Biochemist: A phenylalanine flanked by two histidines marks this site on a helix-turn-helix domain-containing protein from Latilactobacillus. What are the sequences?

Target: MKDFFLSSKAITLLQLFKYIEYADESPTLKEIMLQFSLSKITAIRYLKEIQQDLTELDPQLKLVTADNQYSVVYPVGCSFGATIFKLRYTYIVRTTKFQVMDALFKNNFSSIQALSEAVNLSPSTIQNIIKSLKRYFQHFHVSISFRGNQNIVGDPLHIRILTVYTYSAIYRGGLSPDFVTNRSKYTLTVKDHLSFSQRHQIETLKAVTYFDLIQKKTS

Starting minibinder: MTEKEKKKKLLEFMQDLAKEVKEASKDPKSAEGKEKLKSAKSKLEIAKNEYELLDEAEDDDDEAKMIDVLLLIFRVNQLIEEAENS

The predicted pose of the binder on its target:
């Protein structure tokens, strides 16, 4: 479930960005094509998309080509770790699955039609996404309904854990039992998580409960 | 023991622990209740450590079990806190 909110293309773009950064020497177009089984046209398109997405994060963050080799140039105060974290977040929030789920966490809708209008998607598209979200939510014993006062229905603790689990996975790149990272990585990630999720009520759930429940305390 | 068996056994352990805490919560300020809650805290810490050592879920059934364990860890913690603060 760690890739539930990522398209197949987005996964490939993230892997390609990692490959460029981790290669001992900056890879050539041919090496990229071979590594990812891509046509020349598709590889060039994907590299342009990564460049555009990096520039949107920071105008000084660039994917450059020199001697037919690709590398990333980072401005002062910018790192690969922070960049790939933000890039992953960018790709997740673009998906209609995330947009529909986010809307359901923020508001209550009287009908599929009302939700369809709020997120500007057809009712049939909404119904398919809801079916997918129902399977995901069922792991937490939480259901989705349009017949009551609330769309997200279940035990309040389960709804809280679903929310924390979901948004933690979006920001950390892991959904399943690797909740706990090393203390240094977790401390930095929590601050970054709060910064990205300020528009979500998950922040109020929070640093205290989230921190205490899913990570070991410093003594 | 297989990774699937580890997840199943941890789930059963947490189900039993939740029952123990619910029972102890009926008279939480008695000496017996306080002793049982103290024991449950220790068991909860063992379970948290075992949870952190589990491998990634192999399939949807494994993931469901691991999420159920997680839900029970939070529930047991909540029940212990409520019992001690009432």
């Amino acid at each position: 479930m760690k890739d539930f909110f990522l398209s197949s293309k987005a996964i490939t773009l993230l892997q390609l960005f990692k490959y460029i950064e981790y290669a001992d020497e900056s890879p050539t177009l041919k090496e990229i094509m071979l590594q990812f089984s891509l046509s020349k046209i598709t590889a060039i398109r994907y590299l342009k998309e990564i460049q555009q997405d990096l520039t949107e994060l920071d105008p000084q963050l660039k994917l450059v080509t020199a001697d037919n080799q690709y590398s990333v140039v980072y401005p002062v105060g910018c790192s690969f770790g922070a960049t790939i974290f933000k890039l992953r977040y960018t790709y997740i929030v673009r998906t209609t699955k995330f947009q529909v789920m986010d809307a359901l966490f923020k508001n209550n809708f009287s009908s599929i039609q009302a939700l369809s209008e709020a997120v500007n998607l057809s009712p049939s598209t909404i119904q398919n996404i809801i079916k997918s979200l129902k399977r995901y939510f069922q792991h937490f014993h939480v259901s989705i309904s349009f017949r009551g006062n609330q769309n997200i229905v279940g035990d309040p603790l389960h709804i809280r854990i679903l929310t924390v689990y979901t948004y933690s996975a979006i920001y950390r790149g892991g959904l399943s039992p690797d909740f706990v990272t090393n203390r240094s990585k977790y401390t930095l990630t929590v601050k970054d998580h709060l910064s990205f999720s300020q528009r979500h009520q998950i922040e109020t759930l929070k640093a205290v409960t989230y921190f205490d429940l899913i990570q070991k305390k410093t003594s | 023991m297989t990774e699937k068996e580890k997840k199943k056994k941890l789930l059963e352990f947490m189900q039993d622990l939740a029952k123990e805490v619910k029972e102890a919560s009926k008279d939480p300020k008695s000496a017996e209740g306080k002793e049982k809650l103290k024991s449950a805290k220790s068991k909860l810490e063992i379970a948290k450590n075992e949870y952190e050592l589990l491998d990634e879920a192999e399939d949807d059934d494994d993931e469901a079990k691991m999420i159920d364990v997680l839900l029970l860890i939070f529930r047991v913690n909540q029940l212990i806190e409520e019992a001690e603060n009432s």

Structural biologist: That phenylalanine is the target's Phe140, facing the binder's third helix. Every structure and effect here is computed, not measured. Met1, Lys2 and residues numbered above 100 are the target's; the others we discuss are the binder's.

Biochemist: What does Asp60Glu do, in helix 3, where the aspartate grazes His139?

Structural biologist: Predicted binding is reduced. The longer glutamate rests against His139 and the binder shifts, but that contact doesn't explain the loss.

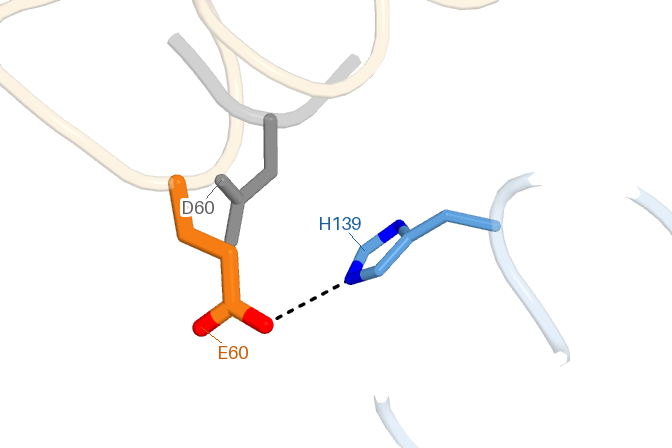
Asp60Glu beside His139, with the old side chain gray, the new orange and target residues blue. In every panel, a dashed line is a polar contact in that particular model; some don't hold up in repeat predictions, and the text doesn't count them.

Biochemist: And Lys7Phe + Glu52Gln + Asp60Glu? Lys7 in helix 1 and Glu52 in helix 2 have no lasting target contacts.

Structural biologist: Predicted affinity decreases sharply, and no reliable complex emerges. The mutations' effects can't be separated.

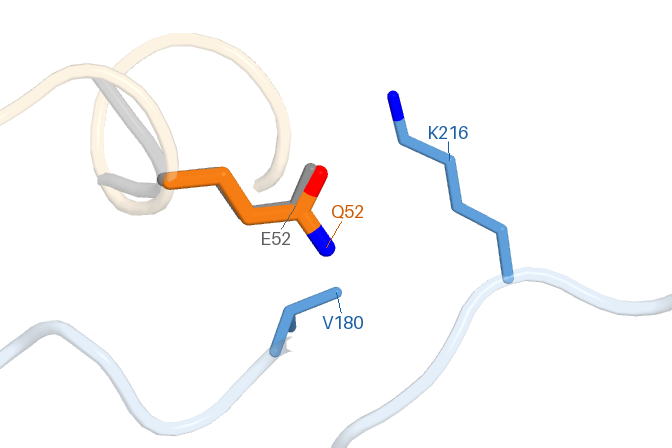
Glu52Gln overlaid near Val180 and Lys216.

Biochemist: What about Ser25Val + Asp60Glu + Glu63Trp? Ser25 is off the interface, and Glu63, in helix 3, touches Met1.

Structural biologist: It ranks better and becomes the parent, our best design so far. In a shifted pose, Trp63 lies against Met1, Tyr136, His139, Phe140 and Tyr165, hydrogen bonding to the last. Glu60 hydrogen bonds to His139; Val25 stays clear. An indole plausibly suits this aromatic patch, though the mutation isn't isolated.

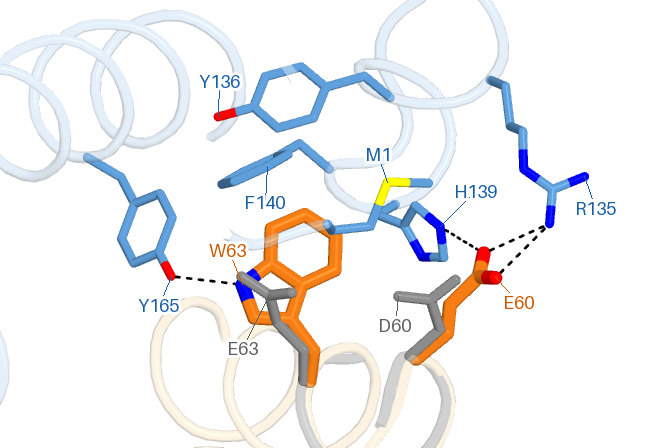
Glu63Trp and Asp60Glu overlaid among Met1, Tyr136, His139, Phe140 and Tyr165.

Biochemist: Further along helix 3, Leu70Val + Phe74Asn + Asn77Val? Leu70 meets Ile161 and Tyr165, Phe74 meets Leu157 and Ile161, and Asn77 is free.

Structural biologist: This is predicted to weaken binding greatly, leaving the placement uncertain. Lost hydrophobic contact may contribute.

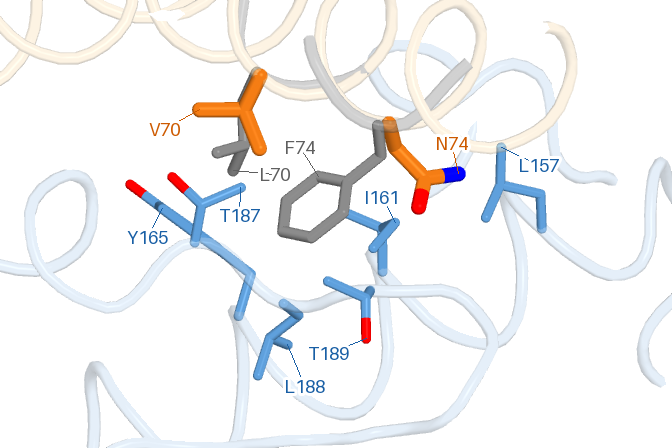
Phe74Asn and Leu70Val overlaid near Leu157, Ile161 and Tyr165.

Biochemist: Glu52Pro alone, where the glutamate still has no steady partner?

Structural biologist: Predicted affinity increases, so proline is carried forward. The binder repositions, with Pro52 against Ile202 and Leu205 and a backbone hydrogen bond to Gln201. Its nonpolar ring probably suits those aliphatic neighbors better than a carboxylate.

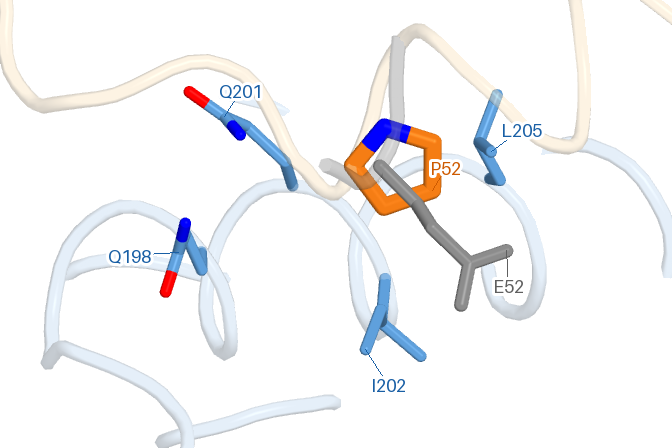
Glu52Pro overlaid beside Gln201, Ile202 and Leu205.

Biochemist: Then Pro52Thr + Leu53Met + Arg75Asn? Besides those proline contacts, Leu53's backbone hydrogen bonds to Gln198, while Arg75, in helix 3, pairs with Asp155 and touches Leu157.

Structural biologist: The candidate ranks far worse, without a dependable pose. Two contact regions change together, so the cause is unclear.

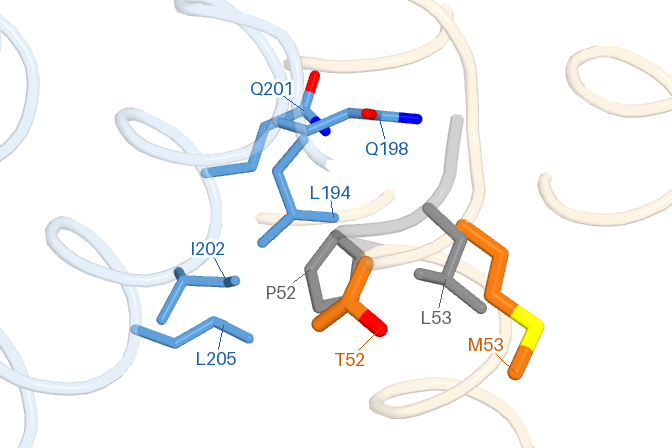
Pro52Thr and Leu53Met overlaid near Gln198, Gln201, Ile202 and Leu205.

Biochemist: How does Asp68Tyr + Leu71Ser + Gln78Trp fare, all in helix 3? Asp68 brushes His139 and His141, Leu71 nestles against Phe140, His158 and Ile161, and Gln78 skims Leu157.

Structural biologist: Predicted binding is greatly reduced, and the complex is unresolved. Serine may leave Leu71's niche empty, or the new rings may crowd its edges.

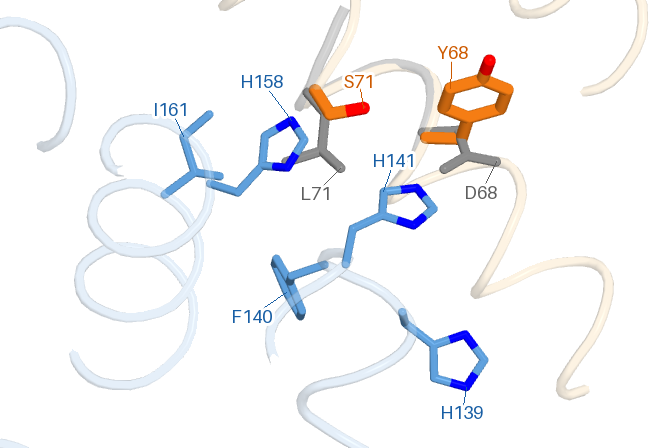
Leu71Ser and Asp68Tyr overlaid near Phe140, His141, His158 and Ile161.

Biochemist: And Ile67Ala + Leu70Gln + Leu71Asn? Alongside Leu71, Ile67 contacts Phe140 and Tyr165, and Leu70 contacts Ile161, Tyr165 and Thr204.

Structural biologist: Predicted affinity decreases steeply, with no trustworthy placement. Small or polar replacements probably strip helix 3 of its hydrophobic face.

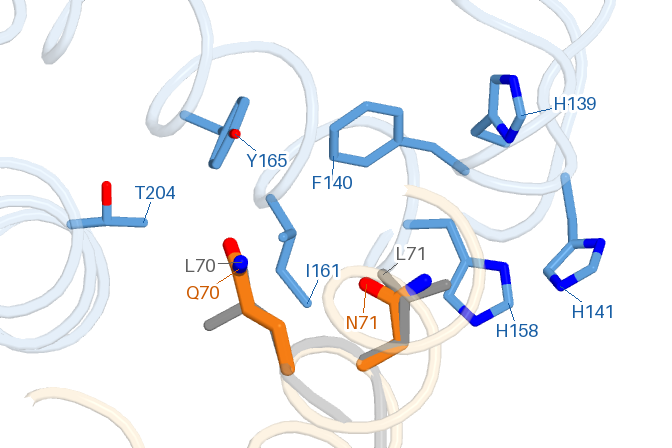
Leu70Gln and Leu71Asn overlaid near Phe140, Ile161 and Tyr165.

Biochemist: What of Leu37Phe + Pro52Gln + Phe74Gly? Leu37, in helix 2, is off the interface, Pro52 sits by Ile202 and Leu205, and Phe74 covers Leu157, Ile161, Leu205 and Val208.

Structural biologist: Predicted binding is improved, making this the parent. The pose changes: Gln52 meets Ser176 and Pro177, Lys48 reaches Pro177 and Asp178, and Gly74 just grazes Leu157 and Val180. Phe37 makes no steady contact. Removing the ring at 74 may allow this seating, but no mutation can claim sole credit.

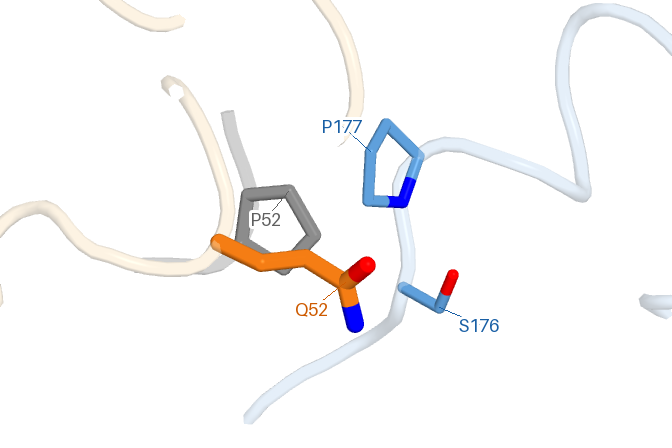
Pro52Gln overlaid beside Ser176 and Pro177.

Biochemist: Now Trp63Ile + Gly74Val + Gln78Thr? Trp63 occupies the aromatic patch, while the other two lightly touch Leu157.

Structural biologist: It ranks much worse, and the docking is uncertain. Isoleucine lacks the indole's breadth and hydrogen bond donor, and valine may crowd position 74; either could matter.

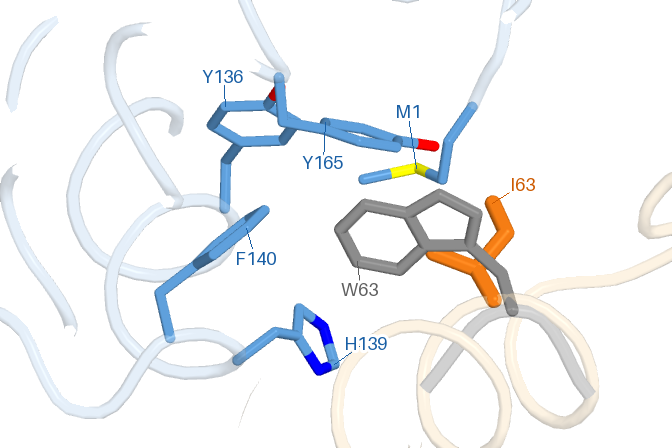
Trp63Ile overlaid among Met1, Tyr136, His139, Phe140 and Tyr165.

Biochemist: Arg75Glu reverses the charge that pairs with Asp155. What happens?

Structural biologist: Predicted binding is essentially unchanged, and the parent keeps arginine. Glu75 hydrogen bonds to His158 instead, and Gln78 settles against Leu157. These may compensate, so the salt bridge looks dispensable.

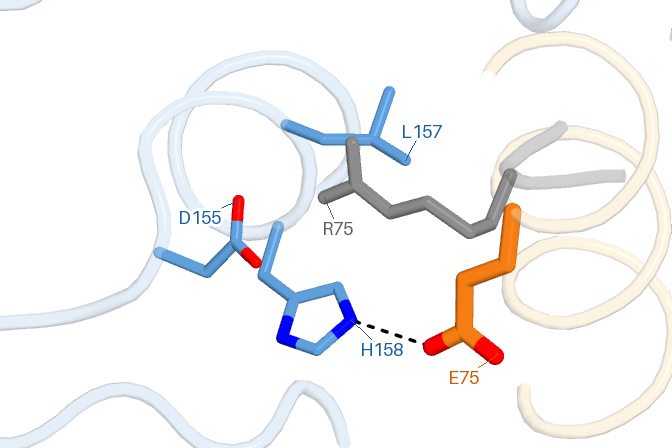
Arg75Glu near Asp155, Leu157 and His158.

Biochemist: And Ser30Thr + Glu58Asp + Leu71Asp? The first two are loop residues without steady contacts, and Leu71 still meets Phe140, His158 and Ile161.

Structural biologist: That is predicted to weaken binding substantially. The loop residues remain unengaged, while Asp71 hydrogen bonds to His158 but loses the leucine's packing. A charge in this largely nonpolar niche is the likeliest cause.

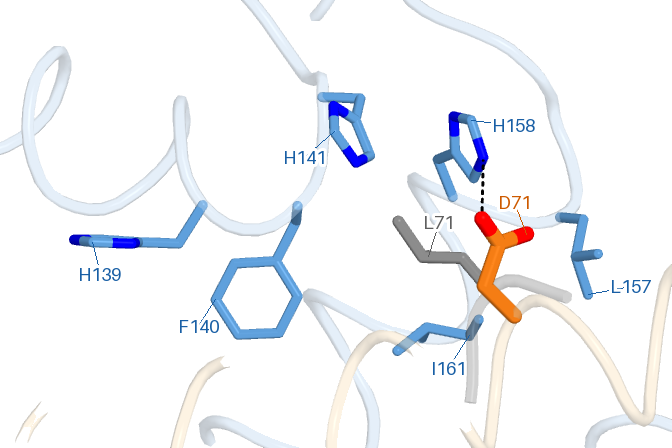
Leu71Asp near Phe140, His158 and Ile161.

Biochemist: What about Glu56Tyr + Asp68His + Gly74Trp? Glu56, in a loop, skims Lys2 and Gly173, and the other two also make only glancing contacts.

Structural biologist: Predicted affinity decreases greatly, and no convincing pose appears. Tryptophan may not fit where glycine sat, though all three mutations add bulk.

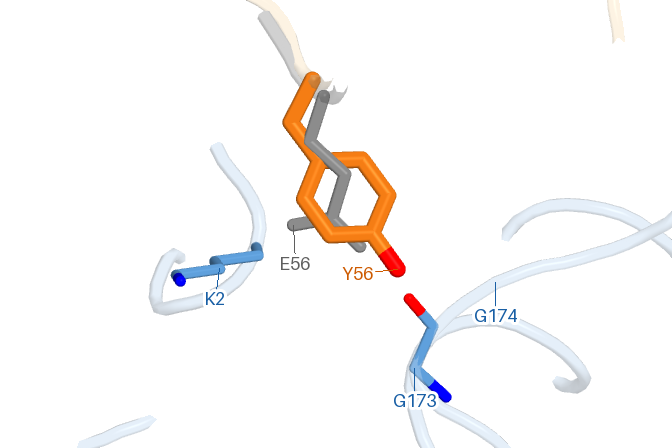
Glu56Tyr overlaid near Lys2, Gly173 and Gly174.

Biochemist: Ala57Pro + Glu60Asp + Gly74Phe restores two original residues. Ala57 is a free loop residue, Glu60 now pairs with Arg135 and hydrogen bonds to His139, and Gly74 borders Leu157 and Val180. The result?

Structural biologist: It ranks far worse, with no reliable arrangement. Aspartate may fall short of Arg135, phenylalanine may no longer fit, or proline may distort the loop.

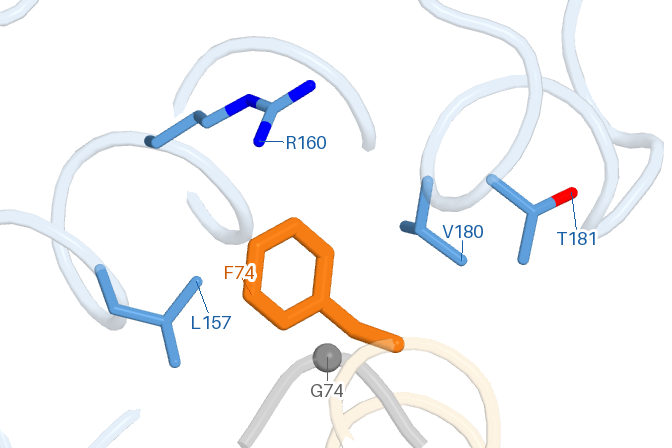
Gly74Phe near Leu157, Arg160, Val180 and Thr181.

Biochemist: And Glu60Tyr alone, replacing that partner of Arg135 and His139?

Structural biologist: Predicted binding is sharply reduced, and the placement becomes uncertain. Tyrosine gives up the salt bridge and adds bulk. Although glutamate ranked worse in the starting design, it seems to suit this pose.

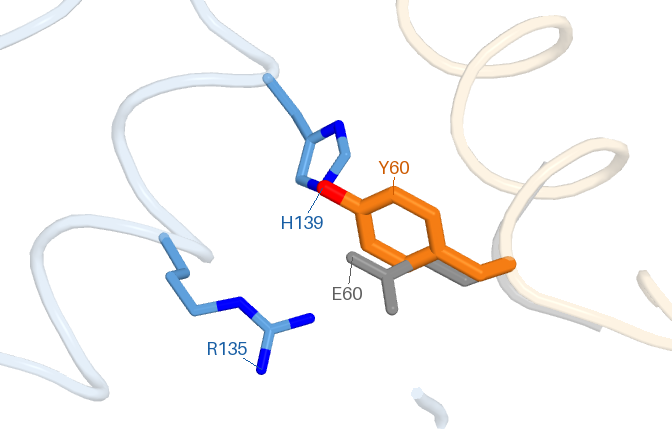
Glu60Tyr overlaid beside Arg135 and His139.

Biochemist: Which design is best overall?

Structural biologist: The current parent, carrying Ser25Val + Leu37Phe + Glu52Gln + Asp60Glu + Glu63Trp + Phe74Gly. It ranks far better than the start, with a confidently predicted interface.

Its sequence: MTEKEKKKKLLEFMQDLAKEVKEAVKDPKSAEGKEKFKSAKSKLEIAKNEYQLLDEAEDEDDWAKMIDVLLLIGRVNQLIEEAENS

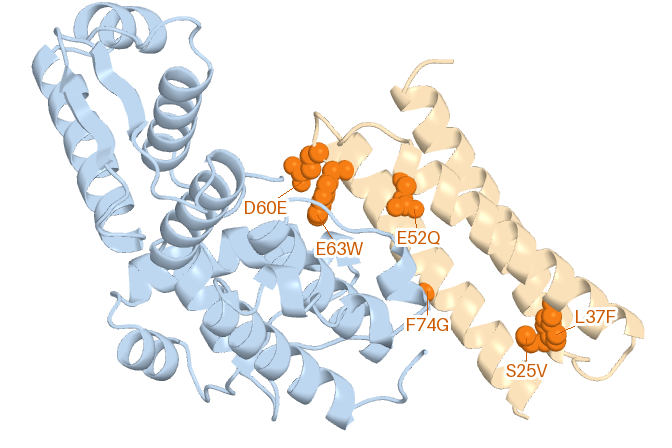
The whole final complex, target pale blue and binder pale orange, with changed side chains as orange spheres.

Biochemist: So what does this target want?

Structural biologist: The predictions favor a hydrophobic face on helix 3: tryptophan at 63 against the patch around Tyr136 and Tyr165, with aliphatic Ile67, Leu70 and Leu71 covering Phe140, Ile161, Tyr165 and Val180. Beside it, they favor glutamate at 60 for Arg135 and His139. From helix 2, Lys48 pairs with Asp178, while Tyr51 and Gln52 rest on Pro177. Position 75 tolerates either charge.

They argue against tyrosine at 60, small or polar residues on the hydrophobic face, especially at 71, and, in this pose, bulk at 74. Only the first rests on an isolated mutation; the others are inferred from combinations.